# Designing an antibody Fv against acylphosphatase

An arginine near the N-terminus of acylphosphatase stands out in this binding site: in the starting model, it touches antibody tryptophans and a tyrosine while pairing its charge with an aspartate. All structures and binding outcomes here are computed predictions, and none has been measured experimentally.

Target sequence: MNRDSEMLRLHIFISGRVQGVGFRNFIRTKAEELNLTGWIKNLEDGRVEAVFAGRENKVKEISAAVQTGPSLARVDNVDSKQEEYVDEFDKFRIVF

Starting Fv: VH: EVQLQQSGPELVKPGASVKVSCKASGYDITNHATYWVKQNHGESLEWIAYIIARYDKTFYNQKFQGKATVTLDKSSSTAFMHLNSLTSEDSAVYYCARGNSGFHFWGQGTLVTVSA VL: QAVVTQESALTTSPGETVTLTCRSSTGAITLDHDANWVQEKPDHLFSGLIGVLGLRYPGVPARFSGSLTGDKAVLTITGAQTEDEAIYFCALWYNNYWVFGGGTKLTVL

The two are predicted to dock like this:
Amino acid sequence: MNRDSEMLRLHIFISGRVQGVGFRNFIRTKAEELNLTGWIKNLEDGRVEAVFAGRENKVKEISAAVQTGPSLARVDNVDSKQEEYVDEFDKFRIVF
Amino acid sequence: EVQLQQSGPELVKPGASVKVSCKASGYDITNHATYWVKQNHGESLEWIAYIIARYDKTFYNQKFQGKATVTLDKSSSTAFMHLNSLTSEDSAVYYCARGNSGFHFWGQGTLVTVSA
Amino acid sequence: QAVVTQESALTTSPGETVTLTCRSSTGAITLDHDANWVQEKPDHLFSGLIGVLGLRYPGVPARFSGSLTGDKAVLTITGAQTEDEAIYFCALWYNNYWVFGGGTKLTVL
């Protein structure tokens, strides 16, 4: 709670029925609402890959949203890594 | 590589003050919190404070309110902790640490000895 | 004030899996406690292992993992090595302050 000012960089790989179900747009909308930066993309192997950077409490919020996904998705696994935070992004982007 | 270089040992008399420095290198000090920790004679650790340079915010353990003051100079990439009104209970090794939401990289420690 | 409790000492052997535990006097440890694990090697050489969400800090060997099990925070060393002989501290966040456990001395024989 009081540490919402600390910055976090979270790198996530999402497995399941996560492509072609509006997953990237669902997450982009949530990231923008939370003032997070980073990116999200579809991988050739069927996974979704994302990086979220910003205030710790907001990164925790979007990591929970990833576990659920949009109504058409089925999230089977989420593999997360914390990485060194640097000030590298100006907004959240869908990457192709 | 990330490094935190602390100032050397201090031997001071009761009632004096001391200022410990912590020079950060290998990263932008505004991207991470800087923590201060006390290691007591029994090897126990106590959190003192942290400072977030990006937002110019400080957070203190209530136990150290009035005893410790933490500051940071962005231009020199150096954090400081000032301890006032020293007593023998303040004799300890003091560490700075760089956060990545916690205690990731640590300085080498600064021995403070308060002796009459 | 909360008290954080750890085993005082544990002994293991190279290649073995060992678990270190961390308990809170206030009850079950949750993700909101941001359980951190810190290693102290001889001559006051401190380094962080596990941080927020139970995740390894960058550069930490994969044999170290953090989890929440039952009411406790747990550090697991899978395939302990002789260089893992050290003191391990946990730290818990209680909304506006950190509390360190007393540390566990791990001996690797």
């Amino acid at each position: 709670m009081n540490r919402d000012s600390e910055m976090l960089r979270l790198h996530i790989f999402i497995s399941g029925r996560v492509q072609g179900v509006g997953f990237r747009n669902f997450i982009r909308t949530k990231a923008e609402e939370l003032n997070l930066t980073g990116w999200i993309k579809n991988l050739e192997d069927g996974r979704v890959e994302a990086v979220f950077a910003g205030r710790e409490n907001k990164v925790k919020e979007i990591s929970a949203a990833v576990q659920t996904g949009p109504s058409l998705a089925r999230v089977d696994n989420v593999d997360s890594k914390q990485e060194e935070y640097v000030d590298e992004f100006d907004k959240f982007r869908i990457v192709f | 590589e990330v490094q935190l270089q602390q100032s050397g040992p201090e031997l001071v008399k009761p009632g004096a003050s001391v200022k410990v420095s912590c020079k950060a290198s290998g990263y932008d000090i505004t991207n991470h919190a800087t923590y201060w920790v006390k290691q007591n004679h029994g090897e126990s650790l106590e959190w003192i404070a942290y400072i977030i340079a990006r937002y110019d915010k400080t957070f203190y353990n209530q136990k150290f309110q009035g005893k410790a003051t933490v500051t940071l100079d962005k231009s020199s990439s150096t954090a400081f902790m000032h301890l006032n009104s020293l007593t023998s209970e303040d004799s300890a090794v003091y560490y700075c640490a760089r956060g990545n939401s916690g205690f990731h990289f640590w300085g080498q420690g600064t021995l403070v000895t308060v002796s009459a | 004030q909360a008290v954080v409790t750890q085993e005082s000492a544990l002994t293991t052997s190279p290649g073995e899996t060992v678990t270190l535990t961390c308990r809170s006097s206030t009850g079950a440890i949750t993700l909101d406690h941001d359980a951190n694990w810190v290693q102290e090697k001889p001559d006051h050489l401190f380094s962080g292992l596990i941080g927020v969400l139970g995740l390894r800090y960058p550069g930490v060997p994969a044999r170290f993992s953090g989890s929440l099990t039952g009411d406790k925070a747990v550090l697991t060393i899978t395939g302990a090595q002789t260089e893992d002989e050290a003191i391990y501290f946990c730290a818990l966040w209680y909304n506006n302050y950190w509390v360190f456990g007393g540390g566990t001395k791990l001996t690797v024989l």

Residues are numbered sequentially along each chain. Antibody residues carry the label VH or VL, and unlabelled residues belong to the target. The site combines the N-terminal loop around Arg3 and Glu6, a helix bearing Glu56 and Lys60, and the strand and loop from Ser80 to Asp87. Each mutant is compared with the parent sequence, meaning the best design so far.

1. VH S101R + VL D34Q + VL R56Y greatly reduces predicted binding. In the parent, VH Ser101 of CDR-H3 hydrogen-bonds to Glu56 and, through its backbone, to Glu6. VL Asp34 of CDR-L1 forms salt bridges with Arg3 and Lys60, while VL Arg56 only grazes Gln82. The mutant cannot be placed reliably, so its contacts are unknown. Glutamine gives up the charge pairing, and arginine may be too long for the serine's position.

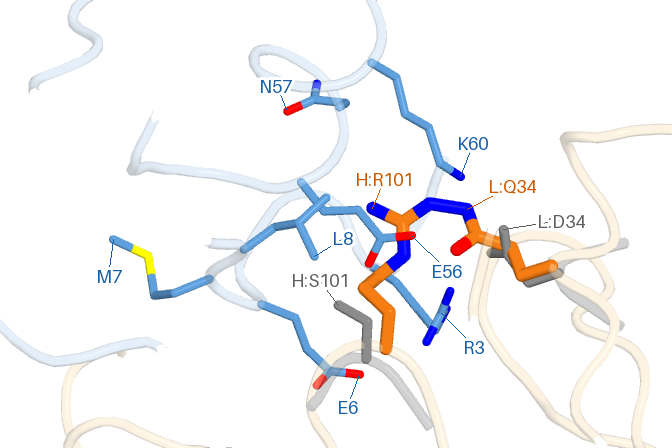
VH S101R + VL D34Q laid onto the parent's pose near Arg3, Glu6, Glu56 and Lys60, with old side chains gray, new ones orange and target residues blue. These views use one predicted model apiece and draw its polar contacts as dashes; only those that persist from model to model count as bonds in the text.

2. With VH Y35F + VH S101L, predicted binding is sharply reduced. VH Tyr35 of CDR-H1 hydrogen-bonds to Glu6 in the parent, as VH Ser101 does to Glu56. Both mutations remove a hydroxyl, which would leave these carboxylates facing nonpolar groups. The mutant has no dependable pose in which to check this.

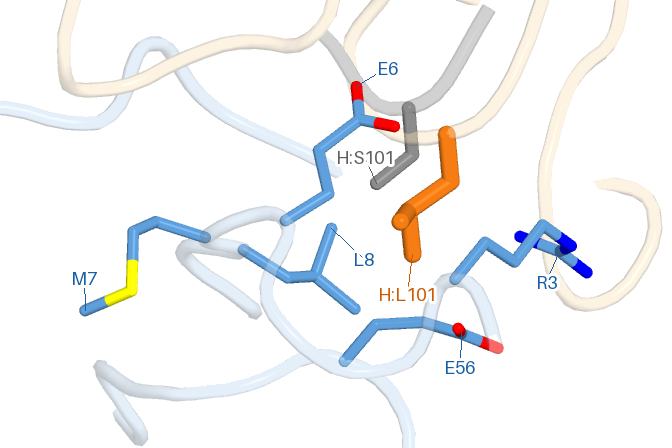
VH S101L near Arg3, Glu6 and Glu56.

3. VL L55T + VL N96Q leaves predicted binding much reduced. VL Leu55 of CDR-L2 normally lies along Ser80, Lys81 and Gln82, with a backbone hydrogen bond to Gln82, whereas VL Asn96 of CDR-L3 has no stable contact. The mutant's placement is uncertain, but the shorter, more polar threonine is the likelier cause because it would cover less of the strand.

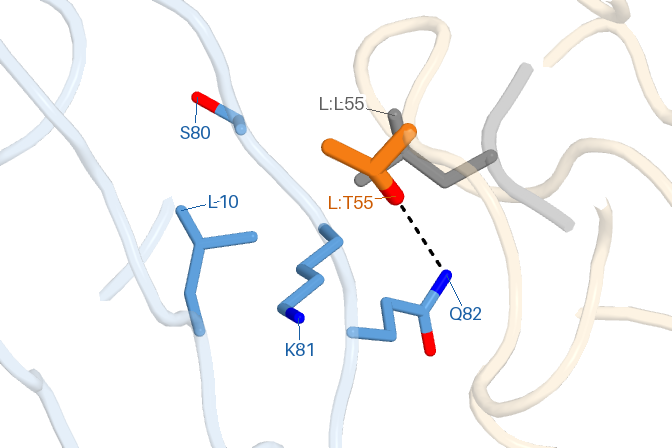
VL L55T beside Ser80, Lys81 and Gln82.

4. For VH Y55F + VL R56Q + VL N96D, predicted binding is improved, and this mutant becomes the parent sequence. VH Tyr55 of CDR-H2 touched Ser5, and phenylalanine now also reaches Met7 and Arg55. Losing the hydroxyl may let the ring settle against their nonpolar portions. VL Gln56 still just brushes Gln82, and VL Asp96 has no consistent partner. Elsewhere, VH His32 gains a hydrogen bond to Glu84, VH Tyr50 leaves Arg3, and VH Lys57 comes near the like-charged Arg55. No mutation can be credited alone.

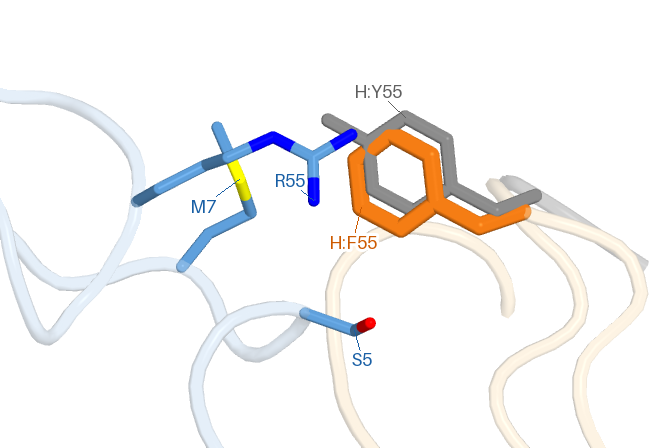
VH Y55F with Ser5, Met7 and Arg55.

5. VL V52A + VL L55G + VL P58R strongly reduces predicted binding. In this CDR-L2 region, VL Val52 contacted Leu8 and Lys60, VL Leu55 covered Ser80 and Gln82, and VL Pro58 rested against Gln82 and Glu83. Alanine and glycine make only glancing contacts. New backbone hydrogen bonds appear, including one between VL Arg58 and Gln82, but VH Tyr35 loses Glu6 and VH His32 loses its bond to Glu84. Removing nonpolar bulk seems to disturb the interface well beyond the mutated loop.

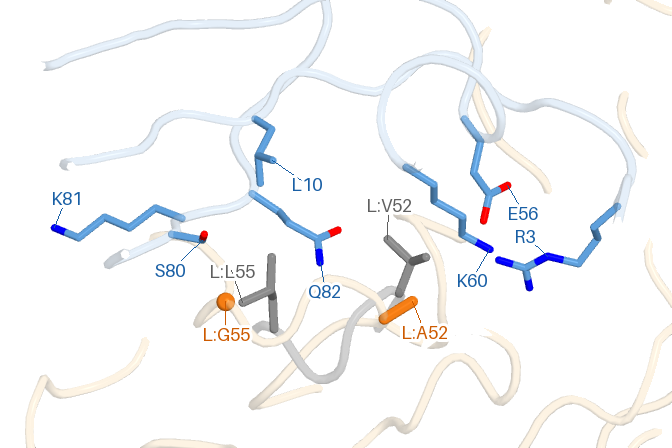
VL L55G + VL V52A near Lys60, Ser80 and Gln82.

6. Predicted binding is essentially unchanged by VH T58I + VL W93F, and the parent stays. VH position 58 has no lasting target contact with either side chain. In CDR-L3, VL Trp93 touches Asn2 in this parent, while phenylalanine meets Arg3. VH Tyr35 loses some packing against Glu6. A smaller aromatic ring appears adequate beside the N-terminal loop.

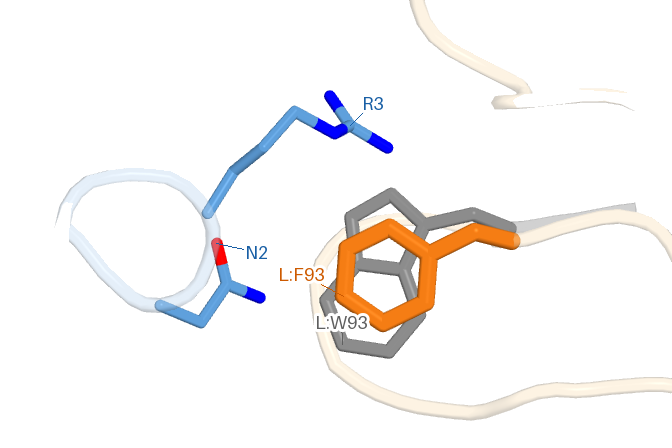
VL W93F beside Asn2 and Arg3.

7. VH R54V + VH F59Y, both in CDR-H2, reduces predicted binding severely. The parent's VH Arg54 lies against Met7 and forms a salt bridge with Asp87, while VH Phe59 touches Asn2. No reliable complex emerges for the mutant. Valine has neither arginine's reach nor its charge, making it a stronger suspect than the added tyrosine hydroxyl.

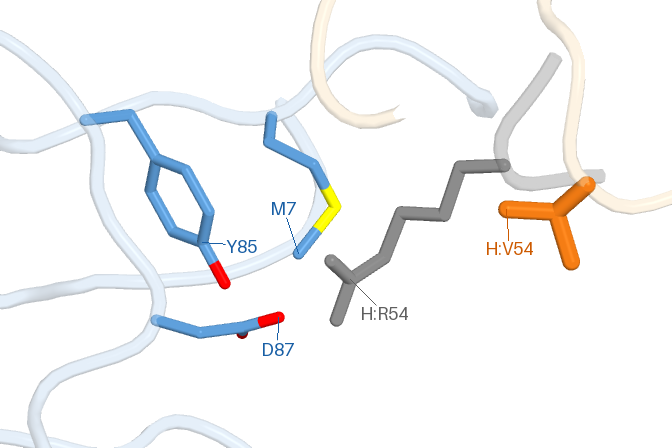
VH R54V laid onto the parent's pose near Met7, Tyr85 and Asp87.

8. With VH Y27F + VL Y57H, predicted binding is about the same, so the parent is kept. VH position 27 in CDR-H1 skims Glu84 with either ring. VL Tyr57 lay against Gln82, which histidine only brushes. The bond from VH His32 to Glu84 disappears, but so does the like-charge approach of VH Lys57 to Arg55. These effects may offset each other, and neither tyrosine looks essential.

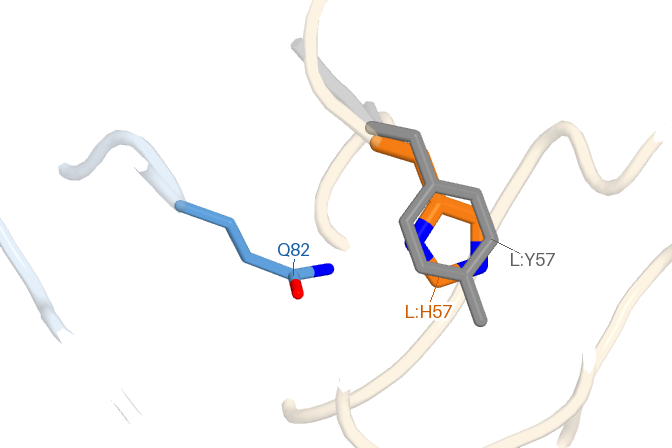
VL Y57H beside Gln82.

9. VH Y35F + VH S101N + VL P58R greatly reduces predicted binding, leaving the pose unresolved. In this parent, VH Ser101 bonds to Glu56 and makes backbone hydrogen bonds to Arg3 and Glu6. Asparagine is still polar, but its larger amide may not fit that geometry. The mutant also gives up the VH Tyr35 hydroxyl at Glu6 and the proline beside Gln82 and Glu83, so the causes cannot be separated.

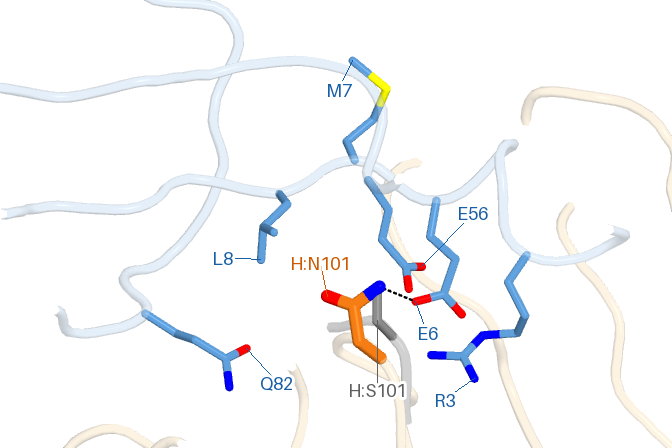
VH S101N among Arg3, Glu6 and Glu56.

10. Predicted binding is heavily reduced for VL L55F + VL N95R. VL Phe55 contacts Leu10 and Ser80 but loses leucine's packing and backbone hydrogen bond at Gln82, although VL Val52 gains a backbone bond there. In CDR-L3, VL Arg95 touches Met1 just as asparagine did. The shift at VL position 55 suggests that shape matters there as well as hydrophobicity.

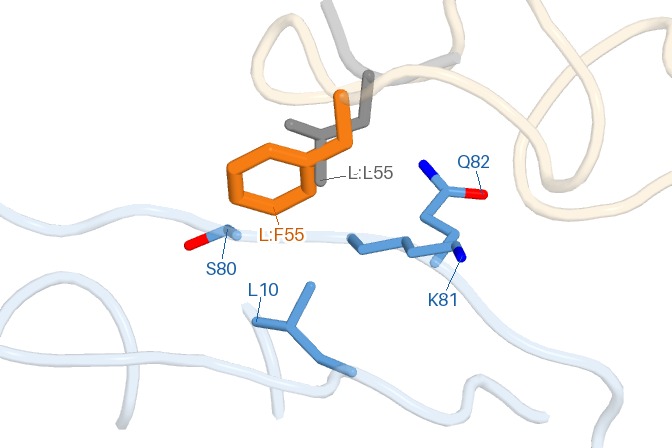
VL L55F near Leu10, Ser80 and Gln82.

11. VH Y35F + VH R54Y + VL N95Y leaves predicted binding far below the parent's. The original side chains meet Glu6, Met7 with Asp87, and Met1, respectively, and the mutant's contacts cannot be assigned. VH Tyr54 might still cover Met7, but like valine it cannot form a salt bridge with Asp87. Losing the hydroxyl at Glu6 may add to the cost.

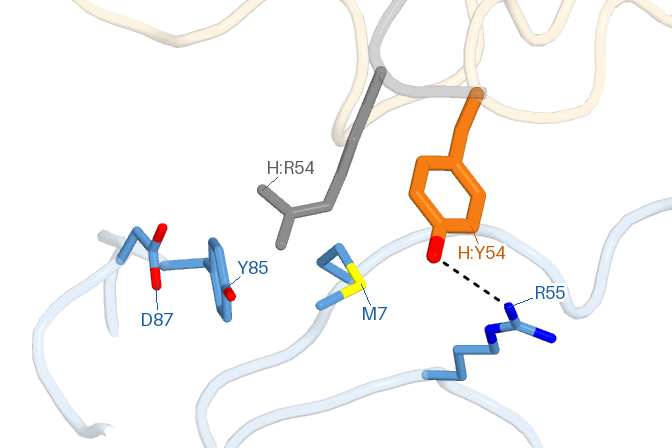
VH R54Y near Met7, Tyr85 and Asp87.

12. For VH Y35H + VH F59L + VH S101Y, predicted binding is again much reduced, and the placement is unreliable. Histidine can hydrogen-bond, but may be too short to reach Glu6 as VH Tyr35 does. Tyrosine at VH position 101 keeps a hydroxyl, yet holds it much farther from the backbone than the serine that meets Glu56. Leucine also replaces the ring touching Asn2. Keeping a polar group probably helps little if its position changes.

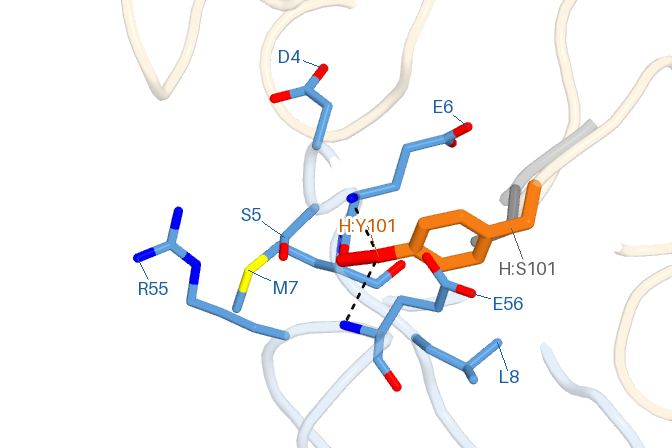
VH S101Y near Glu6, Leu8 and Glu56.

13. VH N31R + VH A33V + VH S101L sharply reduces predicted binding. In the parent's CDR-H1, VH Asn31 touches Tyr85 and VH Ala33 sits against Glu6. The mutant yields no trustworthy pose. Valine and leucine would both add nonpolar bulk around Glu6, and leucine cannot hydrogen-bond to Glu56, so crowding and an unsatisfied carboxylate are plausible explanations.

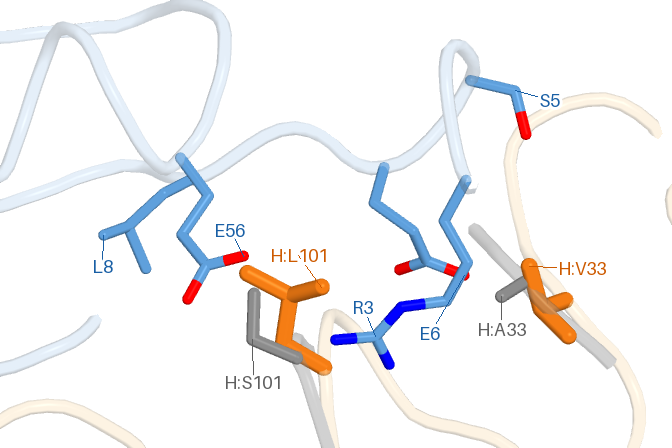
VH S101L + VH A33V around Glu6 and Glu56.

14. With VL Y57W + VL P58L, predicted binding is greatly reduced. Tryptophan preserves tyrosine's contact with Gln82, but leucine only grazes Gln82 and loses proline's contact with Glu83. VH Tyr35 also loses packing against Glu6. Proline's compact, rigid ring may hold this segment against the strand, though the contact changes are modest for so large a drop.

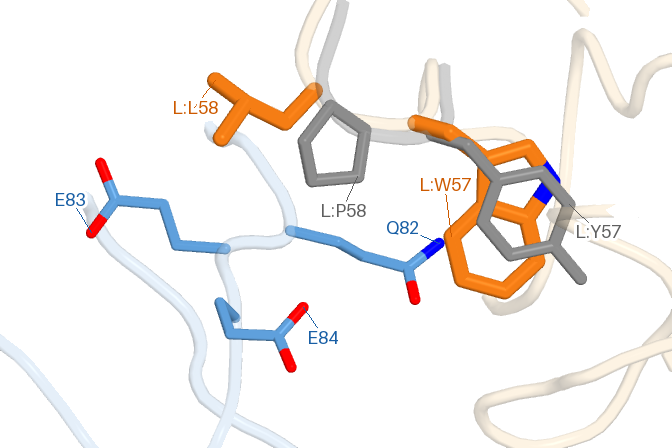
VL P58L + VL Y57W beside Gln82, Glu83 and Glu84.

15. VL L53M + VL L55I + VL Q56R strongly reduces predicted binding. VL Met53 rests against Lys60, which leucine only brushed, and VL Ile55 contacts Ser80, Lys81 and Gln82. However, the backbone hydrogen bond from VL position 55 to Gln82 is gone, VL Arg56 has no stable contact, and VL Pro58 loses Glu83. Isoleucine branches closer to the backbone than leucine, which may disturb the loop's alignment with the strand.

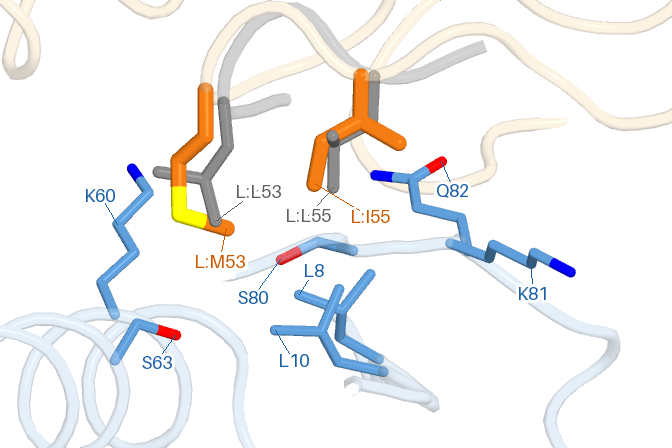
VL L55I + VL L53M near Lys60, Ser80 and Gln82.

16. Predicted binding is severely reduced by VH N100K + VL P58N + VL W98D. In this parent, VH Asn100 of CDR-H3 lightly touches Glu6, Leu8, Gln82 and Glu83, VL Pro58 meets the strand, and VL Trp98 of CDR-L3 lies against Arg3. The new charges look complementary to the target, yet no convincing pose forms. Charge matching may be unable to replace the fit of the original side chains.

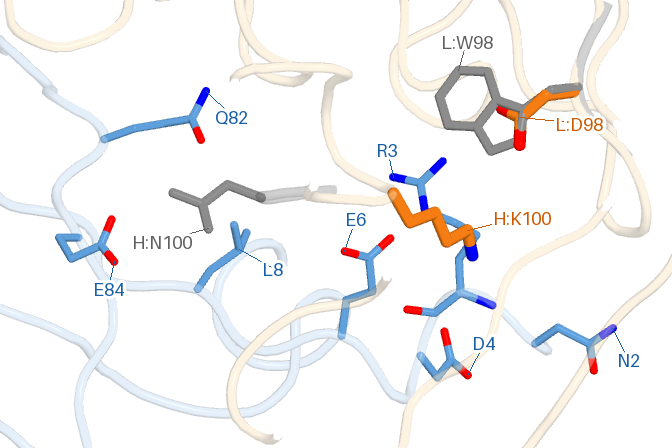
VH N100K + VL W98D laid onto the parent's pose near Arg3, Glu6 and Gln82.

17. VH I52F + VL V52I reduces predicted binding. In CDR-H2, phenylalanine adds Met7 to isoleucine's contacts with Ser5 and Glu6. VL Ile52 adds Glu56 and Gln82 to valine's contacts with Leu8 and Lys60. VH Tyr50 regains Arg3, while VL Tyr57 loses Gln82. The broader contacts do not explain the decline, although extra nonpolar bulk beside polar groups may be costly.

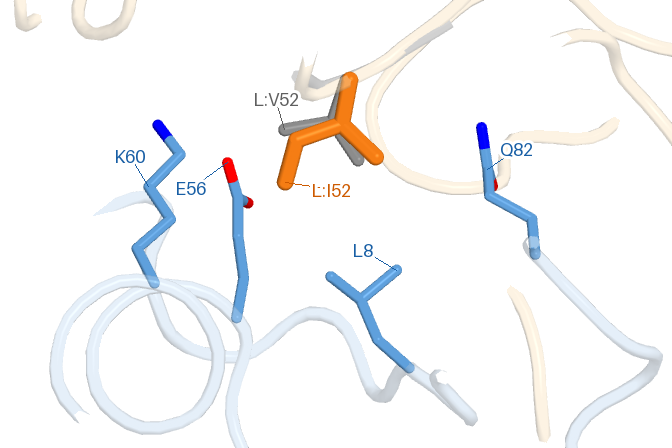
VL V52I among Leu8, Glu56, Lys60 and Gln82.

18. With VH I52S + VL G54N, predicted binding is improved, and the mutant becomes the parent sequence. VH Ile52 lay against Ser5 and Glu6, whereas serine hydrogen-bonds to the backbone of Ser5. VH Tyr50 now touches Ser5 too. VL position 54 in CDR-L2 has no stable contact before or after. A small polar group seems to suit the target's loop backbone, though an indirect contribution from the asparagine remains possible.

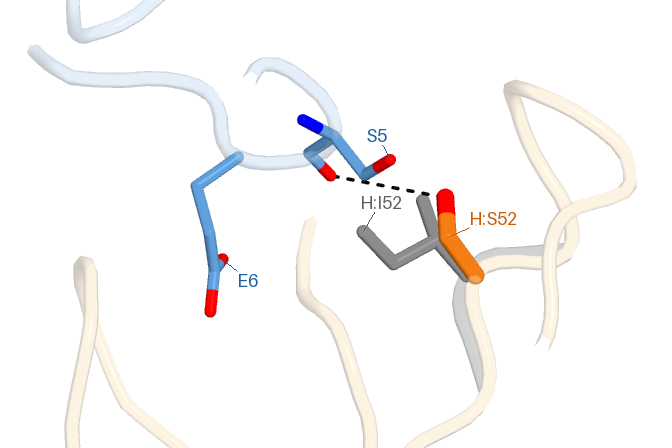
VH I52S beside Ser5 and Glu6.

The best design overall is mutant 18, which carries VH I52S + VH Y55F + VL G54N + VL R56Q + VL N96D. Its predicted binding is greatly improved over the start, and its interface is modelled with confidence.

Final Fv: VH: EVQLQQSGPELVKPGASVKVSCKASGYDITNHATYWVKQNHGESLEWIAYISARFDKTFYNQKFQGKATVTLDKSSSTAFMHLNSLTSEDSAVYYCARGNSGFHFWGQGTLVTVSA VL: QAVVTQESALTTSPGETVTLTCRSSTGAITLDHDANWVQEKPDHLFSGLIGVLNLQYPGVPARFSGSLTGDKAVLTITGAQTEDEAIYFCALWYNDYWVFGGGTKLTVL

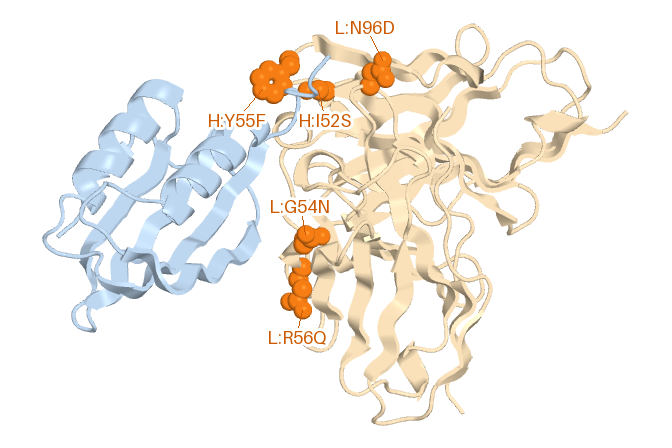
The final complex, with the target pale blue, the Fv pale orange and side chains that differ from the start as orange spheres.

Because every mutant combines mutations, the preferences of individual positions remain inferences. Around the N-terminal loop and helix, the predictions favor well-placed hydroxyls: VH Tyr35 for Glu6, VH Ser101 for Glu56, and VH Ser52 for the Ser5 backbone. They favor aromatic rings at VH position 55, against Ser5, Met7 and Arg55, and at VL position 93, against Arg3. Complementary charges surround these contacts in the final model, with VH Arg54 at Asp87, VH Lys57 at Asp4, VH Arg98 at Glu84, and VL Asp34 at Arg3 and Lys60.

On the other side of the site, the predictions favor closely fitted nonpolar side chains: VL Val52 at Leu8 and Lys60, and VL Leu55 and VL Pro58 along Ser80 to Glu83, with the backbone hydrogen bond to Gln82 preserved. They disfavor mutants that enlarge VH Ser101, replace VH Tyr35, remove the charge facing Asp87, or reshape VL Leu55 or VL Pro58, even with another hydrophobic residue.